Swapping side chains in a minibinder against a VapC family toxin

The target was a type II toxin-antitoxin system VapC family toxin from Gammaproteobacteria.

Target sequence: MKYLLDSNTVSEIYNSSSINHHHVISKLLSLREEDEIFISVLTLYEFEYAFANSPDNKKLAIKSTIEQMKQDFTVLALSVLGSVVFGELKKHFKDLQSISNENLKKHTVDLIIASTSLENNTTLVSADKIFKSIYFIDTKLVFEDWTK

Starting binder sequence: NELEELEEKIEKILRRLLFKENLLQQLLDDAREKKAKIDDDGGDGDDEEVEEIERSIRRYEEMLRELQERIRLLIEELNVVRRKREEEEEEEEQ

This is the structural model for those sequences.
Amino acid sequence: MKYLLDSNTVSEIYNSSSINHHHVISKLLSLREEDEIFISVLTLYEFEYAFANSPDNKKLAIKSTIEQMKQDFTVLALSVLGSVVFGELKKHFKDLQSISNENLKKHTVDLIIASTSLENNTTLVSADKIFKSIYFIDTKLVFEDWTK
Amino acid sequence: NELEELEEKIEKILRRLLFKENLLQQLLDDAREKKAKIDDDGGDGDDEEVEEIERSIRRYEEMLRELQERIRLLIEELNVVRRKREEEEEEEEQ
């Protein structure tokens, strides 16, 4: 199986004080040796901003987490083929949700991650409710919530 | 070549098992800390809660032992593959 973790799920792995930490860890431990675990390069973008934006006394911890996640997971880049999937998903999501362009922009990262998951035939791991809505648009999206 | 591909596959699995070992150790440490806090409070916890924590500790300990044995065997396999690669490279240079 191929799994794509969203940024919040990755955060749960490296934050032992999170309520959901143990649920996510238990799921990771249940995976087979041949299962593949991916993260999006966008997750690295988010964590690098958190590093740059953090107080000096937290920078070492955040940098250590970034280096550890690069070792723990395979990083997926964005692709040209994924852009076609993204365009269709974003259009259908706008139409189905009847939302403004401004509010649609707030979901851009989630739509890119869903497009990456579809293109790479992964199971998307996220607790975000938006992926249920995206599933109704494209039932090929396979997703799991490891916080439950 | 086939030996190089096998070596890379084994190294990938080993990194994954070491990642799991670290996660499992975290779960075990957390469970042991929770149990120690109940003992420090004079054993004032619910008997069913204490028994559940102790079962979790035993389960995590067994899982960790099995994982560590798997890691040990995989390291031995990796060493065998590396030695065979060295032997083939020496034969090709002759």
């Amino acid at each position: 199986m191929k799994y794509l973790l969203d940024s919040n799920t990755v955060s749960e792995i490296y934050n032992s004080s999170s309520i959901n930490h143990h649920h996510v860890i238990s799921k990771l431990l249940s995976l087979r040796e041949e299962d593949e675990i991916f993260i999006s390069v966008l997750t690295l973008y988010e964590f690098e901003y958190a590093f740059a934006n953090s107080p000096d006394n937290k920078k070492l911890a955040i940098k250590s987490t970034i280096e550890q996640m690069k070792q723990d997971f395979t990083v997926l880049a964005l692709s040209v083929l994924g852009s076609v999937v993204f365009g269709e998903l974003k259009k259908h999501f706008k139409d189905l949700q009847s939302i403004s362009n401004e509010n649609l922009k707030k979901h851009t990262v989630d739509l890119i991650i869903a497009s990456t998951s579809l293109e790479n035939n992964t199971t998307l791991v996220s607790a975000d409710k938006i992926f249920k809505s995206i599933y109704f648009i494209d039932t090929k999206l396979v997703f799991e919530d490891w916080t439950k | 070549n086939e030996l190089e591909e096998l070596e890379e596959k084994i190294e990938k699995i080993l990194r994954r098992l070491l990642f799991k070992e670290n996660l499992l150790q975290q779960l075990l440490d957390d469970a042991r800390e929770k149990k120690a806090k109940i003992d420090d409070d004079g054993g004032d916890g619910d008997d069913e809660e204490v028994e559940e924590i102790e079962r979790s500790i035993r389960r995590y300990e067994e899982m960790l032992r099995e994982l560590q044995e798997r890691i040990r065997l995989l390291i031995e396999e990796l060493n065998v593959v590396r030695r065979k690669r060295e032997e083939e490279e020496e034969e090709e240079e002759q």

Every structure and effect described here came from computer prediction, not from measurement.

The first variant was Leu27→Phe in the binder's first helix, where leucine rested against target His22 and Ile25. Binding was modelled for this swap, which hurt it. The variant could not be placed reliably on the target, so poor room for the larger ring was only a guess.

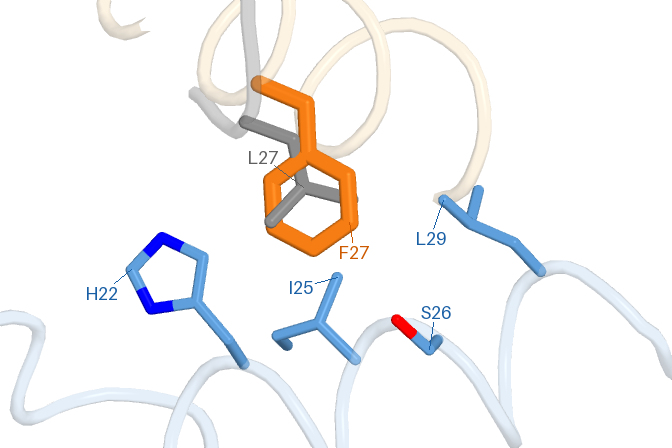
Binder Leu27→Phe, with the old side chain in gray, the new one in orange, and target His22, Ile25, Ser26 and Leu29 in blue. Here and below, any dashes link polar atoms that lie close in one sampled model; a bond that most other predictions lack is treated as absent in the text.

Leu17→Glu and Phe19→Leu came together on the same helix. Binder Leu17 touched target Glu33, while Phe19 lay against target Leu28, Asp72 and Phe73. With both introduced, the predicted verdict for binding was little change. No dependable pose emerged to show what either did.

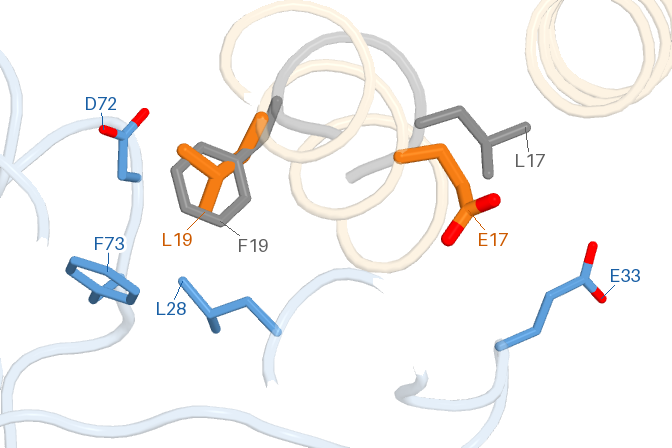
Binder Leu17→Glu and Phe19→Leu, with target Leu28, Glu33, Asp72 and Phe73.

Phe19→Tyr added a hydroxyl to the ring lying against target Leu28, Asp72 and Phe73. As far as predicted binding went, it was detrimental. The new contacts were uncertain, but burying a hydroxyl among mostly nonpolar neighbours may have been costly.

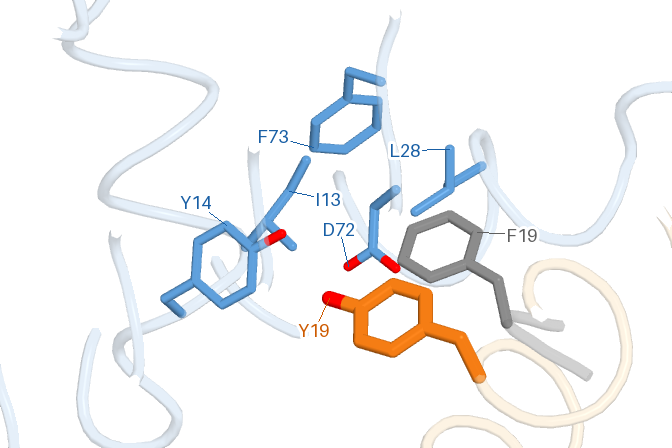
Binder Phe19→Tyr, with target Ile13, Tyr14, Leu28, Asp72 and Phe73.

Lys12→Arg changed a first-helix residue that formed a salt bridge with target Glu36. The swap helped computed binding, and this variant became the parent sequence. Arginine kept the bridge and also packed against Glu36, probably because its flat guanidinium group offered more surface. The gain came despite lost contacts with target His22 and the backbone of target Leu31.

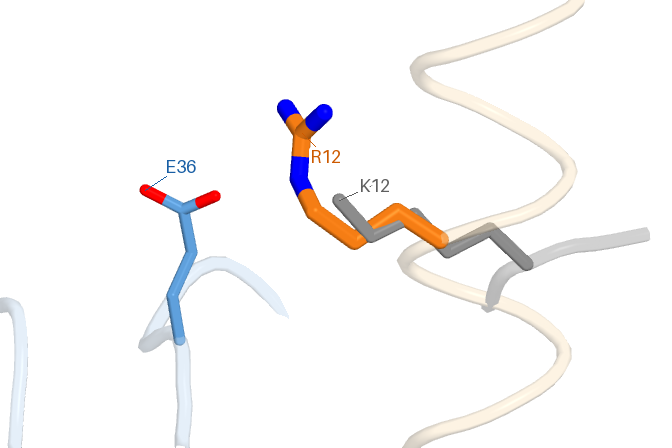
Binder Lys12→Arg, with target Glu36.

Arg16→Lys was one helical turn along, where arginine hydrogen-bonded to the backbone of target Arg32 and Asp35 and leaned on Ile37. With lysine introduced, the expected verdict for binding was impairment. There was no trustworthy pose, but lysine may have brought a charge to this spot without arginine's ability to span both backbone groups.

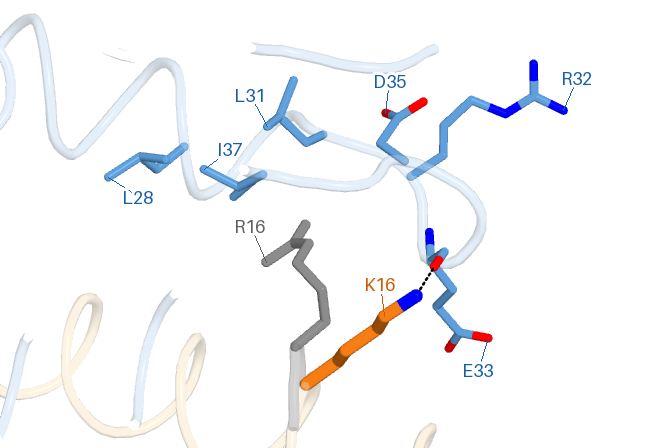
Binder Arg16→Lys, with target residues including Arg32, Asp35 and Ile37.

The next variant combined Arg15→Lys, Leu23→Phe and Arg70→Glu. Binder Arg15 touched target Gln71 and hydrogen-bonded to Thr74, binder Leu23 sat on target Ile25, Leu28 and Leu29, and Arg70, on the binder's second helix, formed a salt bridge with target Glu33. For predicted binding, the set was severely detrimental, and its placement was unreliable. Crowding at position 23 and charge repulsion at position 70 were both plausible, but no swap could be singled out.

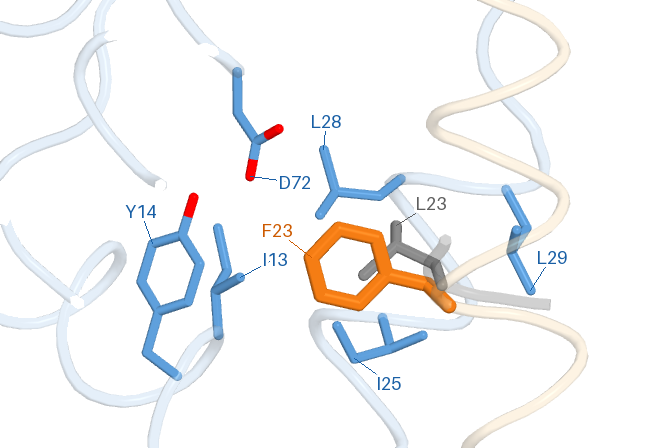
Binder Leu23→Phe, with target residues including Ile25, Leu28 and Leu29.

Leu17→Val shortened the side chain resting on target Glu33. When modelled, it neither helped nor hurt binding, so leucine stayed. Valine only grazed Glu33, suggesting that this contact mattered little. Elsewhere, binder Lys20 regained its hydrogen bond to the backbone of target Leu31, and binder Leu23 lost touch with target Leu29.

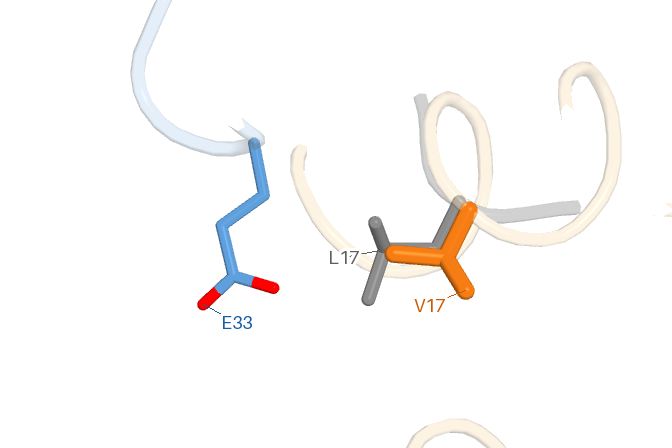
Binder Leu17→Val, with target Glu33.

Leu27→Tyr replaced a leucine that by now touched only target Ile25. With tyrosine in place, the computed verdict for binding was impairment. The pose was too uncertain to read, but both aromatic swaps here had fared worse, which pointed to a preference for a smaller, aliphatic side chain.

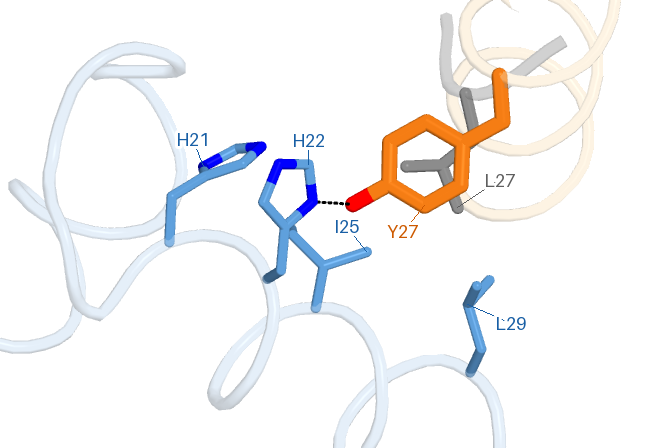
Binder Leu27→Tyr, with target His21, His22, Ile25 and Leu29.

Gln26→Lys and Asp30→Glu changed two first-helix residues that had no lasting target contact in the parent sequence. As far as predicted binding went, the pair was beneficial, and both were carried forward. Lys26 still found no steady partner, while Glu30 hydrogen-bonded to target His22. Glutamate's extra methylene probably supplied the reach, although neither swap was tested alone.

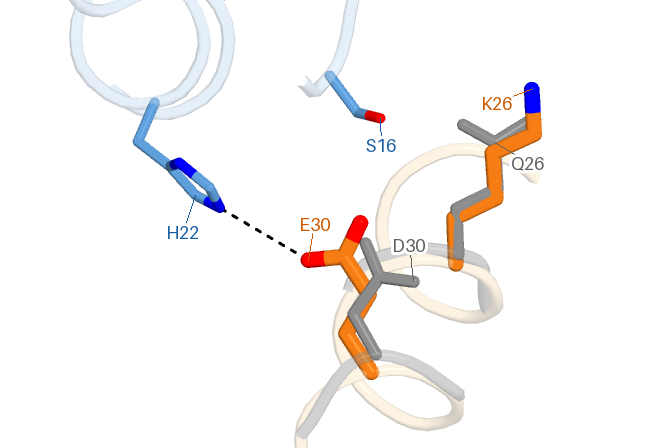
Binder Gln26→Lys and Asp30→Glu, with target Ser16 and His22.

Leu24→Val trimmed a first-helix residue packed against target Leu29. Binding was modelled and came out about the same, so the swap was not kept. Valine hardly reached Leu29, implying that close packing here was dispensable.

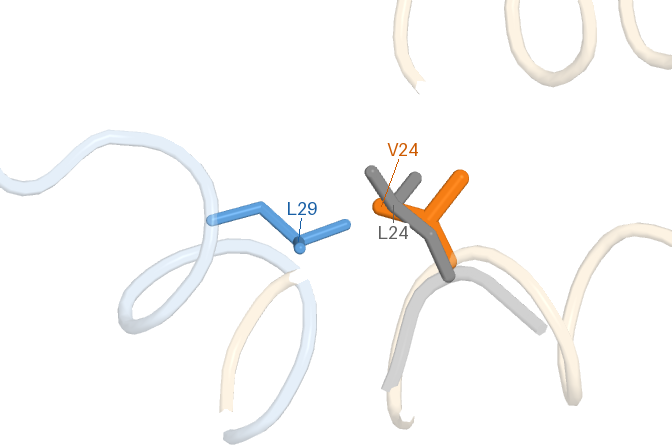
Binder Leu24→Val, with target Leu29.

Ile13→Ala, in the binder's first helix, removed most of a side chain that lay against target Glu33. The predicted verdict for binding was impairment. Alanine scarcely met Glu33, and binder Arg12 lost its salt bridge with target Glu36, although binder Phe19 and Lys20 gained contacts. The isoleucine may have helped seat this part of the helix.

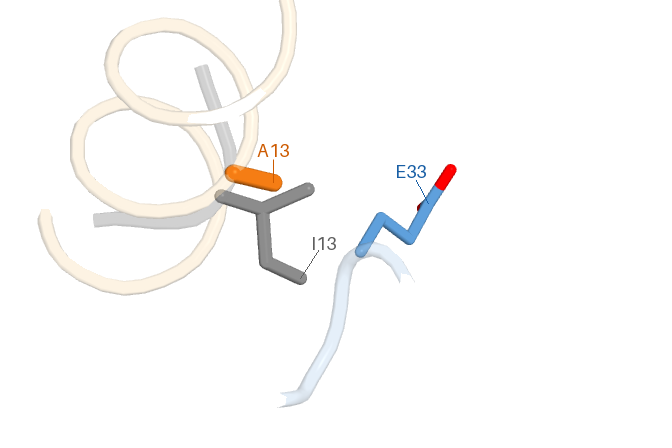
Binder Ile13→Ala, with target Glu33.

Asn22→Lys altered a first-helix position with no regular partner on the target. For modelled binding it was beneficial, and it joined the parent sequence. Lysine formed a salt bridge with target Asp72, presumably because it had both the length and the positive charge that asparagine lacked.

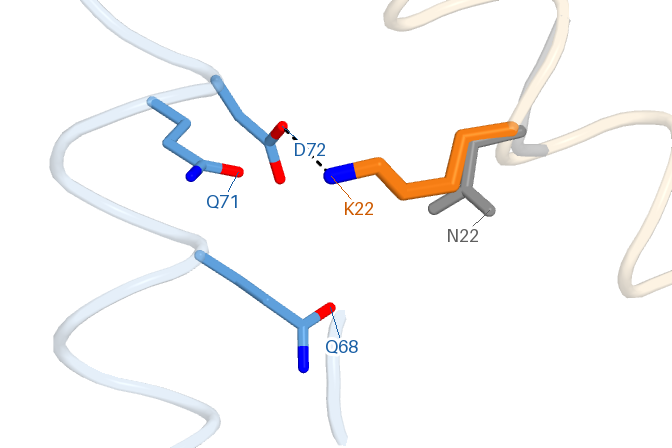
Binder Asn22→Lys, with target Gln68, Gln71 and Asp72.

Glu4→Lys reversed a charge near the binder's N-terminus, where glutamate made no persistent target contact. It neither helped nor hurt computed binding and was left behind. Lysine made no such contact either, while binder Arg16 shifted a backbone hydrogen bond from target Asp35 to Leu31. Positive charge seemed to offer little this far from a partner.

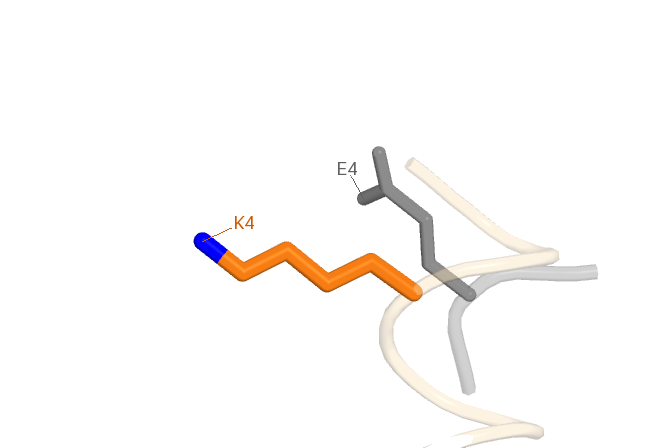
Binder Glu4→Lys, with no target residue near enough to draw.

Arg15→Gln, Arg16→Leu and Gln68→Arg were made together. Binder Arg15 by now only brushed target Gln71 and Thr74, while Arg16 still bonded to the backbone of target Arg32 and Asp35 and touched Ile37. Gln68, on the binder's second helix, had no stable target contact. With all three introduced, the predicted verdict for binding was improvement, giving a new parent sequence.

Gln15 hydrogen-bonded to target Thr74 and the backbone of Gln71 and Phe73, and packed against Asp72 and Phe73. Binder Leu16 settled against target Glu33, Asp35 and Ile37, while Arg68 remained without a target partner. Binder Phe19 also reached target Ile13 and Ile37, and Lys20 bonded to the backbone of target Leu31, though Arg12 lost its packing against target Glu36. An amide can both donate and accept hydrogen bonds, which probably suited the exposed backbone, and leucine may have replaced polar bonds with packing while avoiding lysine's charge. The credit could not be divided among the swaps.

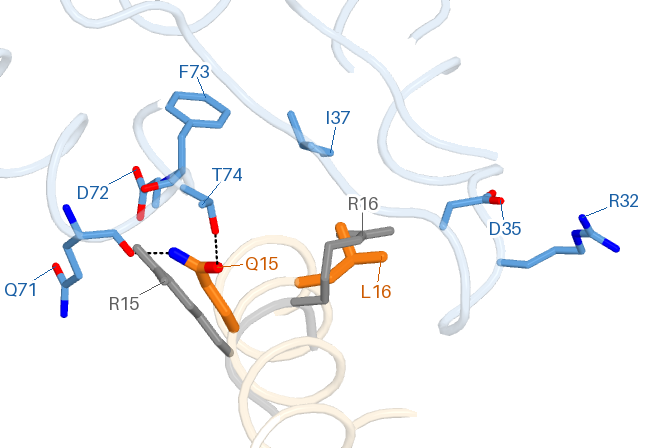
Binder Arg15→Gln and Arg16→Leu, with target residues including Asp35, Ile37, Gln71, Phe73 and Thr74.

Lys84→Ala removed a second-helix charge that had no steady contact with the target. As far as predicted binding went, it was neutral and was not retained. Alanine likewise stayed off the interface, the likely reason, although binder Arg12 regained its packing against target Glu36.

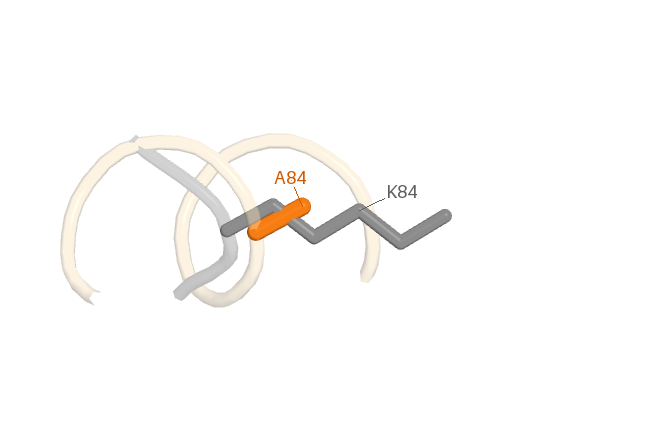
Binder Lys84→Ala, with no target residue close enough to show.

Leu24→Val was tried again in the newer parent sequence, where leucine still touched target Leu29. It neither helped nor hurt modelled binding, and leucine stayed. This time valine held the contact, so the smaller side chain apparently sufficed. Binder Gln15 lost its contacts with target Phe73 and binder Phe19 lost target Ile13, while Arg12 gained packing against target Glu36.

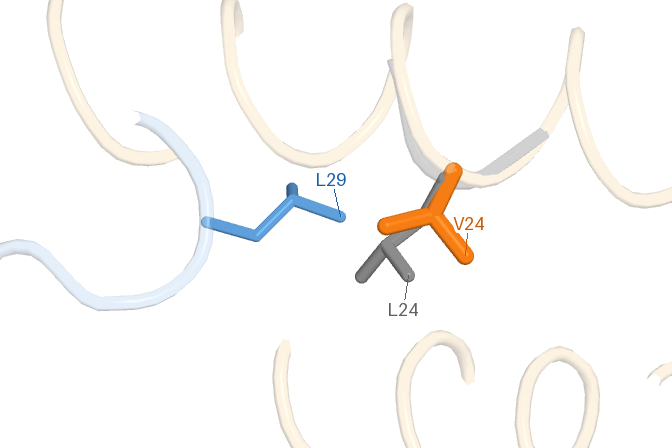
Binder Leu24→Val, beside target Leu29.

Another variant combined Ile10→Val, Phe19→Leu and Leu24→Val along the first helix. Ile10 had no consistent target contact, Phe19 nestled among target Ile13, Leu28, Ile37, Asp72 and Phe73, and binder Leu24 met target Leu29. The computed verdict for binding was essentially no change, so the parent sequence stood. Leu19 kept target Leu28, Asp72 and Phe73, perhaps the core of that patch. Binder Val24 kept its contact and Val10 gained none. Binder Arg12 picked up target Thr74, while binder Leu27 lost target Ile25.

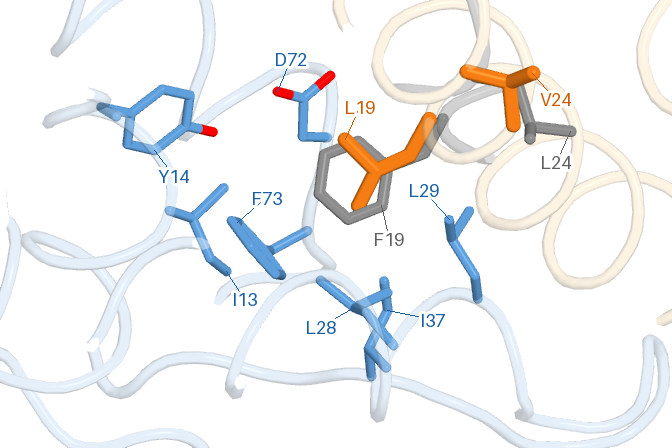
Binder Phe19→Leu and Leu24→Val, with target residues including Leu28, Leu29, Asp72 and Phe73.

Arg12→Val, Leu23→Thr and Leu24→Phe replaced, respectively, the residues that bridged to target Glu36, packed against target Ile25 and Leu28, and touched target Leu29. For predicted binding, the combination was detrimental and was dropped. Val12 touched Glu36 without a salt bridge, Thr23 met Ile25 and Leu29, and Phe24 stayed on Leu29. Binder Leu16 and Phe19 both lost target Ile37, and binder Leu27 lost target Ile25. The missing charge pair and a polar threonine on a greasy surface were likely causes, though neither was isolated.

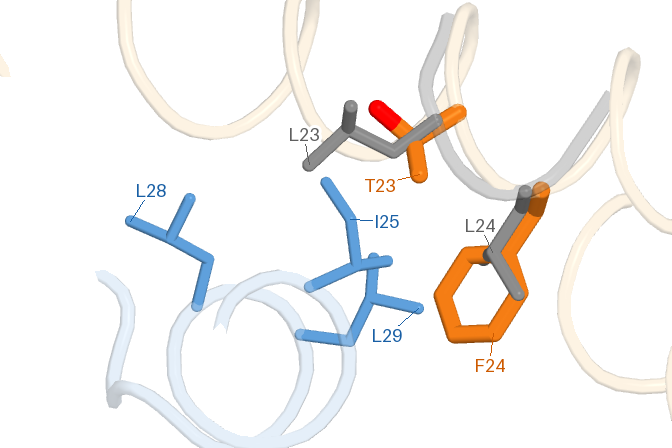
Binder Leu23→Thr and Leu24→Phe, with target Ile25, Leu28 and Leu29.

The best design overall carried Lys12→Arg, Arg15→Gln, Arg16→Leu, Asn22→Lys, Gln26→Lys, Asp30→Glu and Gln68→Arg. It was predicted to bind far better than the starting binder, with a confidently modelled interface.

Final binder sequence: NELEELEEKIERILQLLLFKEKLLQKLLDEAREKKAKIDDDGGDGDDEEVEEIERSIRRYEEMLRELRERIRLLIEELNVVRRKREEEEEEEEQ

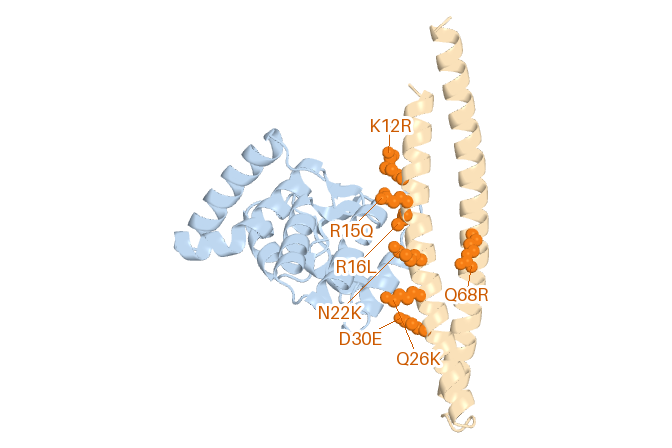
The whole final complex, with the target in pale blue, the binder in pale orange and side chains that differ from the start as orange spheres.

The predictions favored a binder whose first helix laid a hydrophobic stripe across target Ile25, Leu28, Leu29, Ile37 and Phe73. Binder Leu16, Phe19, Leu23, Leu24 and Leu27 supplied it, with binder Ile13 and Leu17 resting on target Glu33. Valine was tolerated at positions 17 and 24, as was leucine at 19 alongside other swaps.

Around that stripe, they favored polar side chains with specific partners: binder Arg12 for target Glu36, Lys22 for target Asp72 and Arg70 for target Glu33, with binder Gln15 and Lys20 bonding to the target's backbone. Glutamate at 30 belonged to a favorable pair, but its bond to target His22 did not persist in the final model.

The swaps to avoid, by these predictions, were aromatic rings at binder position 27, tyrosine at 19, lysine at 16 and alanine at 13. Phenylalanine or threonine at 23 and loss of the positive charge at 12 or 70 were also suspect, though only on the evidence of combined swaps.